# Mutating a minibinder against MmarC6_0221

A tyrosine on a loop, offering both an aromatic ring and a hydroxyl group, marked the site studied here on MmarC6_0221, a UPF0305 protein from Methanococcus maripaludis.

Target sequence: MKSRNFFSKLKEESYDVGIFDLMNAKVYLEKDLTYLPEDYKKGYLEDFFTFFPEVLREIKNKTEEEIEDFEINEEEIKKVDSRICSMGSIGASRDSYEKLVKTVINYLIFINKRPLHALTTRFPGGKQIIEKNGNYYCPIKNAQSNELSICEFCICKDLNEL

Starting 68-residue minibinder: GKMTKEEIVDKIVDEILREKRDLIKTKEDVIEVVNDFLFENRGPEVMASFTYDVVEKVLEILEKEGLL

Predicted complex (target, then binder):
Amino acid sequence: MKSRNFFSKLKEESYDVGIFDLMNAKVYLEKDLTYLPEDYKKGYLEDFFTFFPEVLREIKNKTEEEIEDFEINEEEIKKVDSRICSMGSIGASRDSYEKLVKTVINYLIFINKRPLHALTTRFPGGKQIIEKNGNYYCPIKNAQSNELSICEFCICKDLNEL
Amino acid sequence: GKMTKEEIVDKIVDEILREKRDLIKTKEDVIEVVNDFLFENRGPEVMASFTYDVVEKVLEILEKEGLL
């Protein structure tokens, strides 16, 4: 699939993610984060609802001409979509969350080739993503022990490689 | 390798039953054990989405065993 064609699809999908979807995604995530430590939950929600809406606005405002045209492996797109459908809890407002996350994550992985977290995100131990020499290095890249993680598709390299 | 959600639940339940039985008295104790297991060298994104289901399943098993 051509990257510009895929971007056009994501851009069309982005217009279906409105303010009510953002509100519903927050309700979903607050429930999904129920058992996390309170300080961690607050930080996660703040980071998520700063970064994901910002990327969504970028998708809506960017033109196809601004996208470099290249081939994308459709099987990789299917793998990412399947992973997103499998991660997280089933529950009310999940379709708003899923719609937001599918649009933004596919754009970051396949089109924009940027990390799935803001560079300002703090991970356990106070660590952050480092950008150096055109690469991104993430402290949790290889810390995932479960098969439902999205991190294998992220552009980031392991921070320990630095 | 990577563990399934069920494998993680089973490992946590086994740890509780084997090593922490006298320490687990409340739902909050279970939540703490689950968080300690999942936060150790694991990603926050996975832990956020995964933790709810894991806690619910561990609680269900322990209630069935008469520990809560």
């Amino acid at each position: 699939m051509k990257s510009r064609n895929f971007f056009s699809k994501l851009k069309e999908e982005s217009y279906d993610v409105g303010i009510f979807d953002l509100m519903n995604a927050k309700v979903y995530l607050e429930k999904d984060l129920t058992y996390l430590p309170e300080d961690y939950k607050k930080g996660y929600l703040e980071d998520f609802f700063t970064f994901f809406p910002e990327v969504l606005r970028e998708i809506k405002n960017k033109t196809e001409e601004e996208i470099e045209d290249f081939e994308i492996n459709e099987e990789e797109i299917k793998k990412v979509d399947s992973r997103i459908c499998s991660m997280g809890s089933i529950g009310a407002s999940r379709d708003s969350y899923e719609k937001l996350v599918k649009t933004v994550i596919n754009y970051l992985i396949f089109i924009n080739k940027r990390p799935l977290h803001a560079l300002t995100t703090r991970f356990p131990g106070g660590k952050q993503i480092i950008e150096k020499n055109g690469n991104y290095y993430c402290p949790i890249k290889n810390a995932q022990s479960n098969e439902l993680s999205i991190c294998e598709f992220c552009i980031c390299k392991d921070l320990n490689e630095l | 390798g990577k563990m399934t959600k069920e494998e993680i639940v089973d490992k946590i339940v086994d740890e509780i039953l084997r090593e922490k039985r006298d320490l687990i008295k409340t739902k909050e104790d279970v939540i703490e054990v689950v968080n300690d297991f999942l936060f150790e060298n694991r990603g926050p994104e996975v832990m956020a989405s995964f933790t709810y289901d894991v806690v619910e399943k561990v609680l269900e098993i322990l209630e069935k065993e008469g520990l809560l």

That residue, Tyr35, met the binder's second and third helices, while the target loop around Gln144 lay against another part of the binder. All structures were predicted, and the binding changes were a computational model's assessment of them, not measurements. Each variant was built on the best design so far, called the template, and compared with it. Mutations were always in the binder, and three-letter names refer to the target unless marked otherwise.

1. The first variant changed phenylalanine 39 to serine, alanine 48 to isoleucine and tyrosine 52 to lysine. The originals touched Tyr40, Tyr44 and a patch around Asp32, respectively. The set was predicted to be neutral, and the template stayed. In a shifted pose, the isoleucine reached Ile140 and Gln144 and the lysine stayed on Asp32, so new contacts perhaps offset the lost aromatic packing.

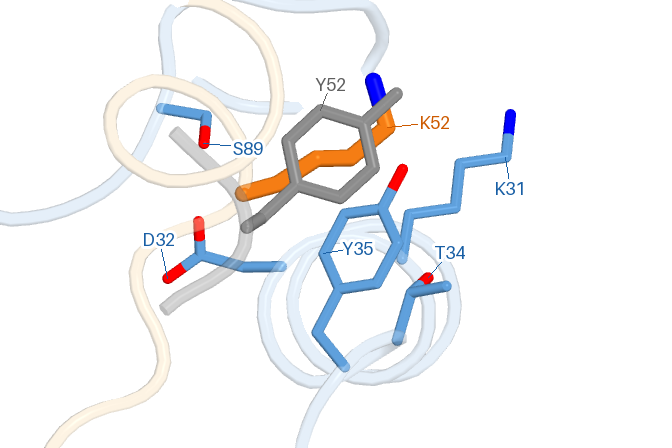
Tyrosine 52 to lysine, with the old side chain gray, the new one orange and target residues including Asp32, Tyr35 and Ser89 blue. Only one of the repeated predictions is pictured each time, with dashes for its possible hydrogen bonds; only those that persist from model to model count as bonds in the text.

2. Helix 3 received serine 49 to tyrosine, valine 55 to phenylalanine and glutamate 56 to phenylalanine. The serine had grazed the Gly88 loop, and the others packed against Tyr35, the glutamate also hydrogen bonding to it. This variant was less likely to bind, by the model. It docked differently, with the tyrosine on Glu46 and phenylalanine 55 on Ile19 and Phe20, suggesting that the rings fitted the original site poorly.

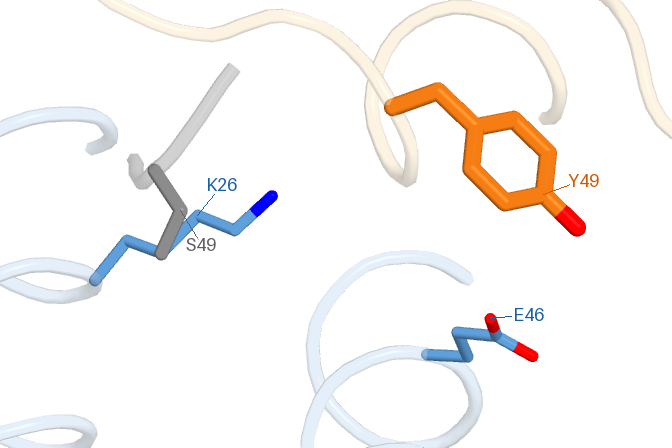
Serine 49 to tyrosine near target Lys26 and Glu46, with the old binder laid onto the new pose.

3. Glycine 43 to asparagine altered a loop residue that only brushed Ile140. It was predicted to weaken binding. The asparagine hydrogen bonded to Ala143 and Gln144, but the binder shifted and lost bonds to Glu147 and Ser89. The turn may have depended on glycine's backbone freedom.

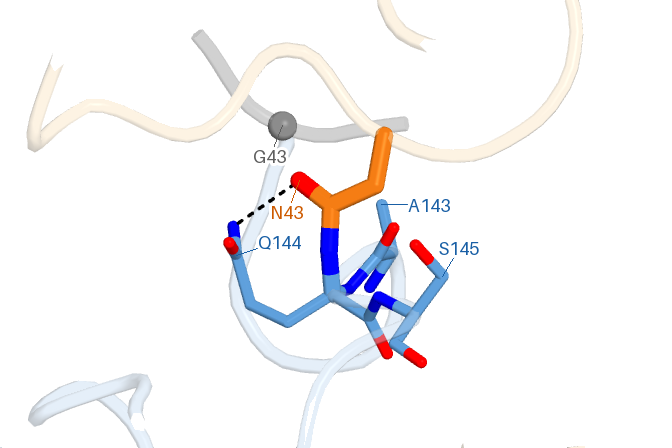
Glycine 43 to asparagine with target Ala143, Gln144 and Ser145, the old binder overlaid on the new pose.

4. Valine 46 to tryptophan, phenylalanine 50 to tyrosine and threonine 51 to isoleucine replaced residues resting on Gln144, Asn146 and Leu36, respectively. Together they were predicted to be strongly deleterious. No reliable pose emerged, so crowding along helix 3 was only a possible explanation.

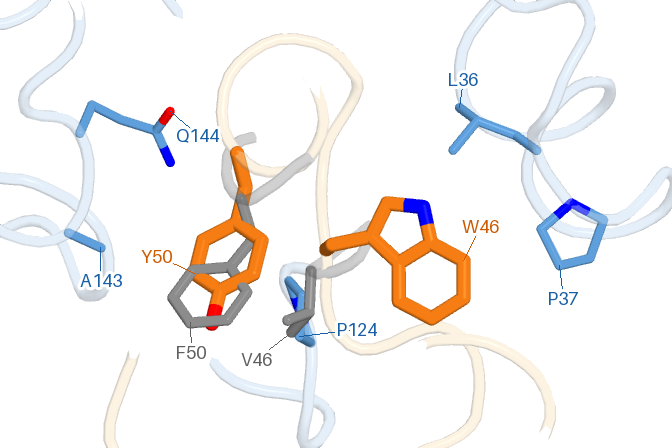
Valine 46 to tryptophan and phenylalanine 50 to tyrosine with target Leu36, Pro124 and Gln144, the old binder overlaid.

5. This variant combined lysine 2 to leucine, aspartate 14 to glutamate and phenylalanine 39 to glutamate. The lysine had touched Asn146 and Glu147, the phenylalanine Tyr40, and the aspartate nothing consistently. Predicted binding was about unchanged, so the template stood. The leucine added Arg83, and glutamate 39 hydrogen bonded to Gln144, possibly compensating for the missing ring.

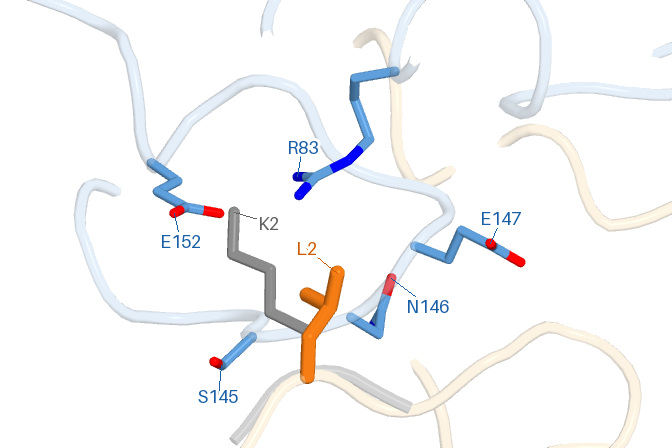
Lysine 2 to leucine with target Arg83, Asn146 and Glu147, the old binder overlaid.

6. Asparagine 35 to phenylalanine came with glycine 43 to leucine. The asparagine had hydrogen bonded to the backbone of Tyr35, and the glycine lay near Ile140. The pair was predicted to be deleterious, and the binder could not be placed with confidence. Losing that bond, restricting the turn, or both could have been responsible.

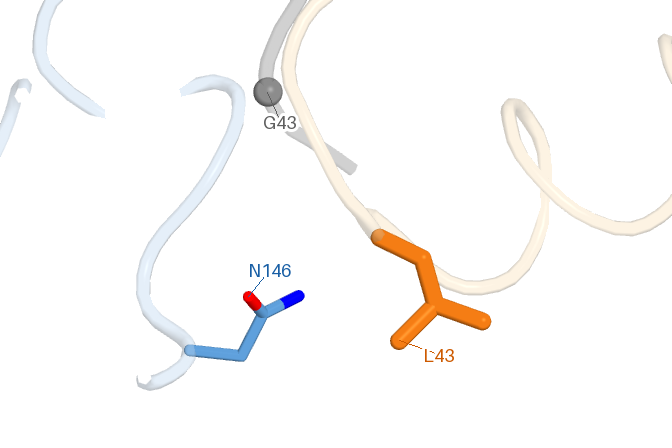
Glycine 43 to leucine with target Asn146, the old binder overlaid.

7. Next came arginine 42 to leucine, glutamate 45 to valine and aspartate 53 to valine. The arginine had skimmed Ala143, the glutamate had grazed Tyr40, His117 and Ile150, and the aspartate hydrogen bonded to Ser89. The trio was predicted to strengthen binding greatly and became the template. The pose shifted: the backbones at 42 and 45 bonded to Gln144, valine 45 packed against Ile140, and valine 53 had no steady partner. Closer seating on the Gln144 loop probably helped, though no single mutation could be credited.

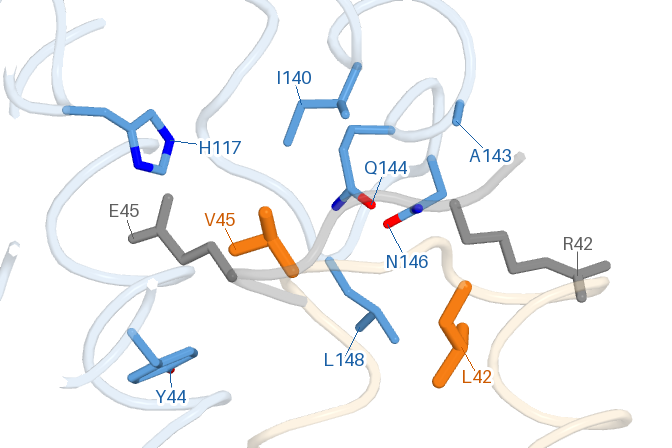
Glutamate 45 to valine and arginine 42 to leucine with target Ile140, Gln144 and Asn146.

8. Lysine 5 to glutamine, threonine 51 to tryptophan and valine 55 to phenylalanine changed residues that bonded to the Gly88 backbone, touched Leu36 and touched Tyr35, respectively. By the model, binding became far less likely. The tryptophan lay among Asp32, Leu33, Leu36 and Tyr44, while hydrogen bonds to Tyr35 and Gln144 disappeared. Added bulk may have pushed the binder out of position.

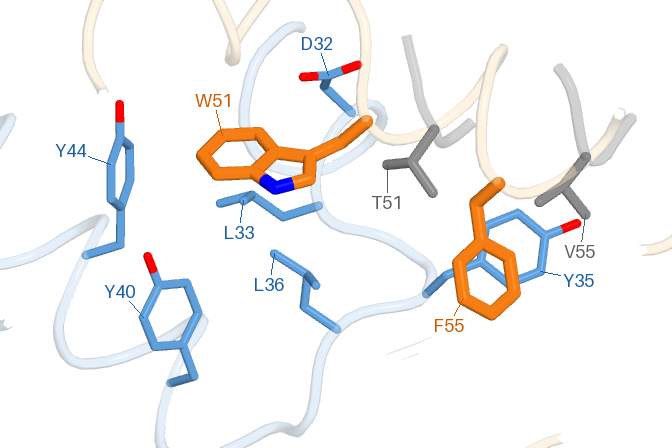
Threonine 51 to tryptophan and valine 55 to phenylalanine with target Asp32, Tyr35 and Leu36.

9. Alanine 48 to valine enlarged a helix 3 residue facing Tyr44. It was predicted to be neutral and was not kept. The valine also reached Leu36 and Tyr40, but the binder's Met47 lost Leu36, so packing was apparently just redistributed.

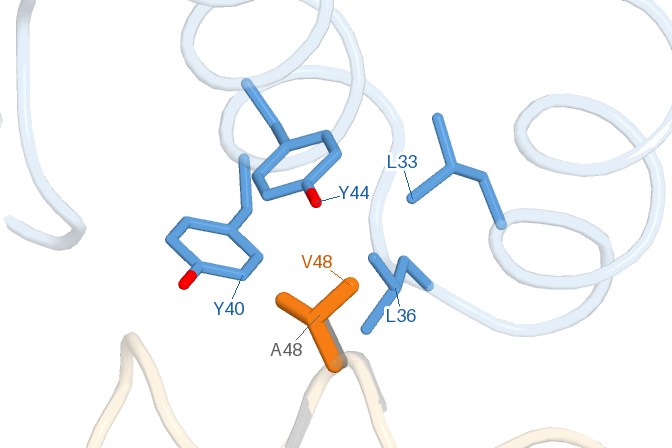
Alanine 48 to valine with target Leu36, Tyr40 and Tyr44.

10. Lysine 5 to phenylalanine joined methionine 47 to phenylalanine and tyrosine 52 to tryptophan. The lysine had bonded to Gly88, the methionine touched Leu36 and Tyr40, and the tyrosine covered the Asp32 patch. Weaker binding was predicted. Phenylalanine 5 spread over Met87 through Ile90, but the binder moved and lost bonds to Tyr35, Gln144 and Asn146, which likely outweighed the new packing.

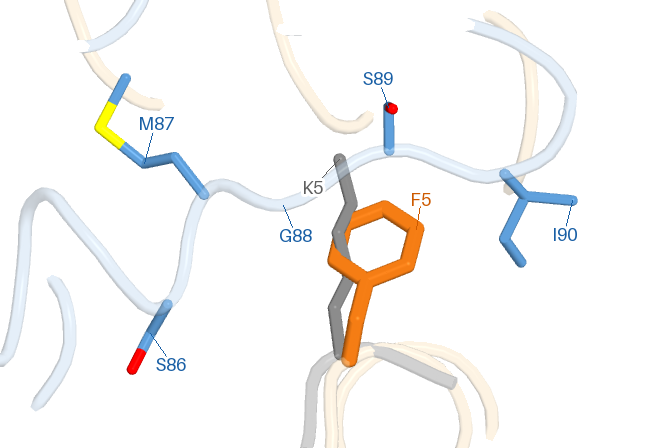
Lysine 5 to phenylalanine with target Ser86 through Ile90.

11. Lysine 2 to leucine and threonine 51 to serine replaced a hydrogen bond partner of Ser82 and a neighbor of Leu36. The pair was predicted to be slightly beneficial and was carried forward. The serine still touched Leu36, the leucine made no lasting contact, and the binder's Leu42 gained Leu148. A smaller residue at 51 may have eased the fit, but neither mutation was tested alone.

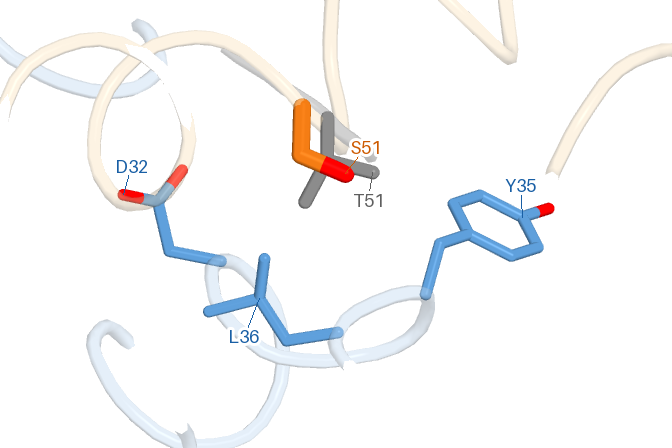
Threonine 51 to serine with target Asp32, Tyr35 and Leu36.

12. Phenylalanine 39 to leucine, methionine 47 to arginine and alanine 48 to leucine altered residues that between them covered Leu36, Tyr40 and Tyr44. They were predicted to weaken binding sharply. Leucine 48 packed widely, but positions 39 and 47 left Tyr40, and position 42 lost its backbone bonds. Extra bulk and a charge may have suited this hydrophobic patch poorly.

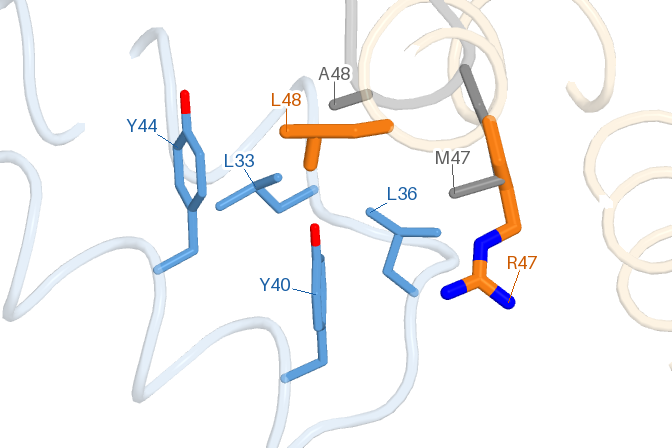
Alanine 48 to leucine and methionine 47 to arginine with target Leu36, Tyr40 and Tyr44.

13. Valine 45 to glutamate restored a starting residue where the valine had contacted Gln144, Ser149 and Cys151. The mutation was predicted to be deleterious. The glutamate hydrogen bonded to Ser149, but the backbones at 42 and 45 both released Gln144, a plausible cost in this template.

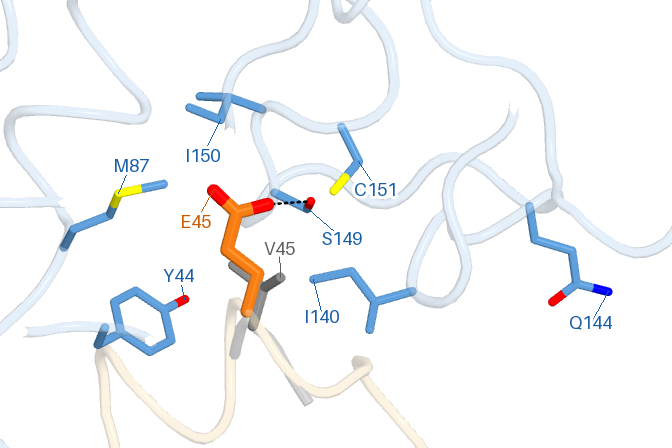
Valine 45 to glutamate with target Gln144, Ser149 and Cys151.

14. Lysine 5 to valine, isoleucine 31 to tyrosine and valine 45 to glutamine changed contacts with the Gly88 loop, Tyr35 and the Gln144 loop, respectively. The model rated this variant much less likely to bind. Without a trustworthy pose the cause stayed unclear, though disturbing these separate footholds at once may have been too much.

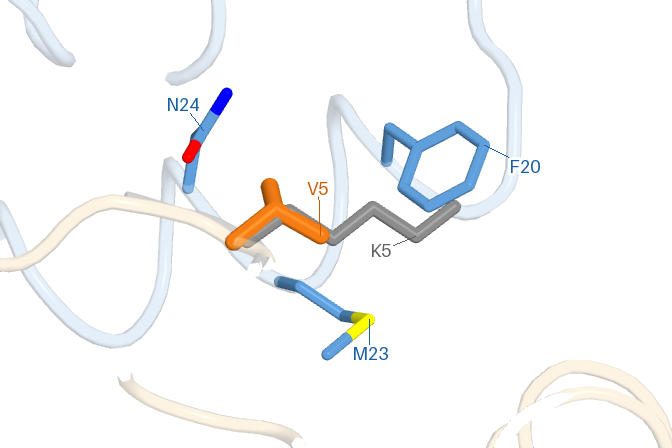
Lysine 5 to valine with target Phe20, Met23 and Asn24, the old binder overlaid.

15. Leucine 42 to arginine, valine 45 to glutamate and valine 53 to aspartate reversed variant 7. Positions 42 and 45 had held Gln144 through their backbones, while 53 hardly reached Ser89. The reversal was predicted to strengthen binding slightly and became the template. The arginine's backbone bonded to Ser145, the aspartate touched Ser89, and the glutamate, unlike in variant 13, kept the Gln144 bond. Its effect therefore seemed to depend on the accompanying residues. The contacts did not explain why both the swap and its reversal were favored.

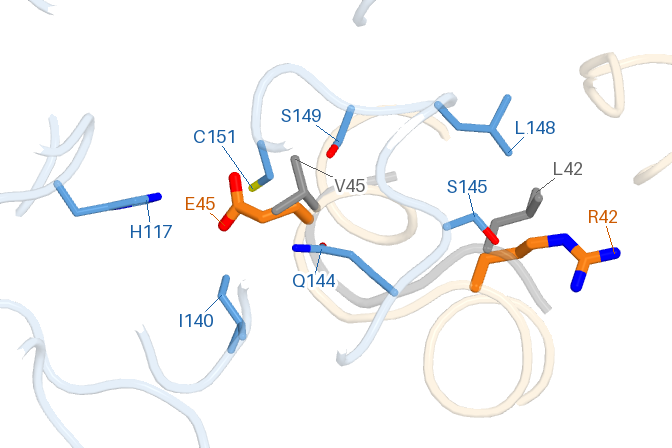
Valine 45 to glutamate and leucine 42 to arginine with target Ile140, Gln144 and Ser145.

16. Isoleucine 8 to leucine reshaped a helix 1 residue in faint contact with Leu148. The prediction was neutral, leaving the template in place. The leucine was just as peripheral, which probably explained the small effect.

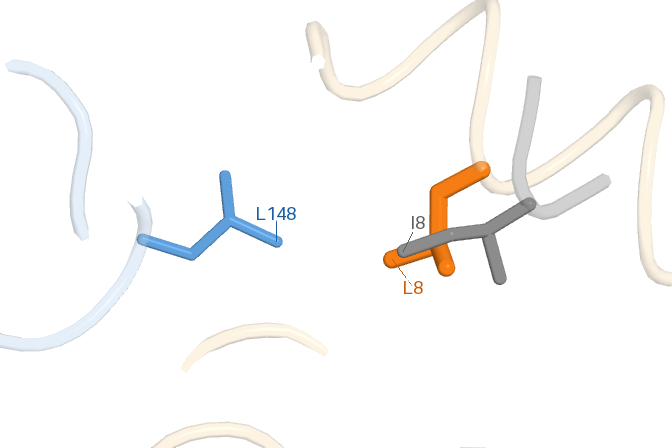
Isoleucine 8 to leucine with target Leu148.

17. Arginine 42 to glutamine changed the end of helix 2, where the backbone bonded to that of Ser145. This was predicted to be slightly beneficial and was kept. The glutamine preserved that bond and added one from its side chain to Ser145, the likely source of the gain.

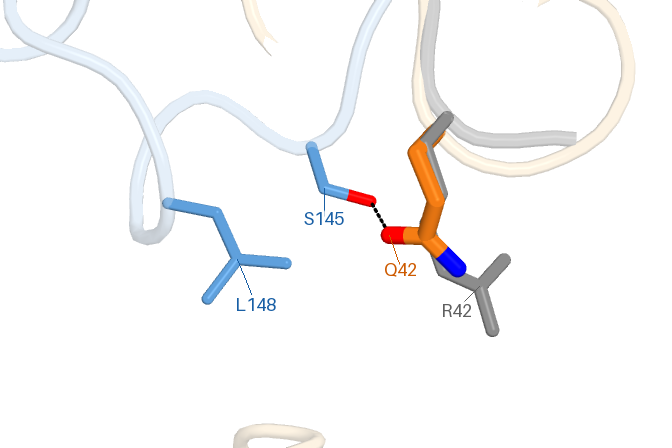
Arginine 42 to glutamine with target Ser145 and Leu148.

The best design overall was variant 17: GLMTKEEIVDKIVDEILREKRDLIKTKEDVIEVVNDFLFENQGPEVMASFSYDVVEKVLEILEKEGLL

It differed from the start by lysine 2 to leucine, arginine 42 to glutamine and threonine 51 to serine. By the model, it was far more likely to bind than the start, and its interface was confidently predicted.

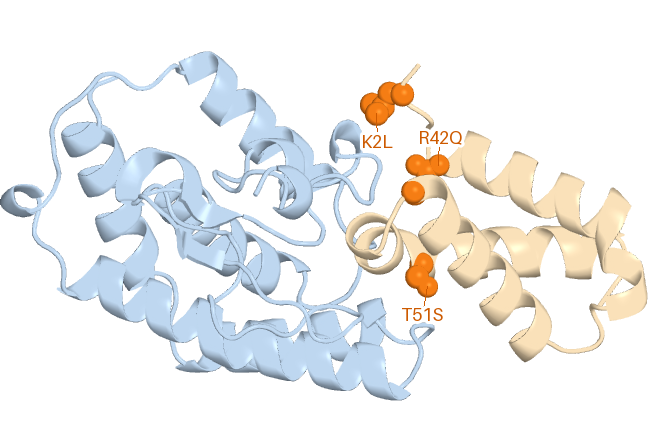
The final complex, with the target pale blue, the binder pale orange and side chains that differ from the start as orange spheres.

The predictions favored a binder that surrounded the target's Tyr35, using its own Lys27, Ile31, Tyr52 and Val55 for packing and its Asn35 and Glu56 for hydrogen bonds. Along the target's Gln144 loop, they favored backbone bonds from binder positions 42 and 45, ideally with glutamine at 42. Either valine or glutamate served at 45, depending on context. In the best design, the binder's hydrophobic Val46 and Phe50 covered target Leu148, its Met47 covered target Leu36 and Tyr40, and its Lys5 and Ser49 bonded to the target's Gly88 backbone.

Elsewhere the model favored small binder residues: glycine at 43, alanine or valine at 48, and serine at 51. The changes to avoid were replacing that glycine and loading the contact face of helix 3 with larger rings, although the rings were tested only in combinations. New contacts seldom improved predicted binding when they came at the price of hydrogen bonds to the target's Tyr35 or Gln144.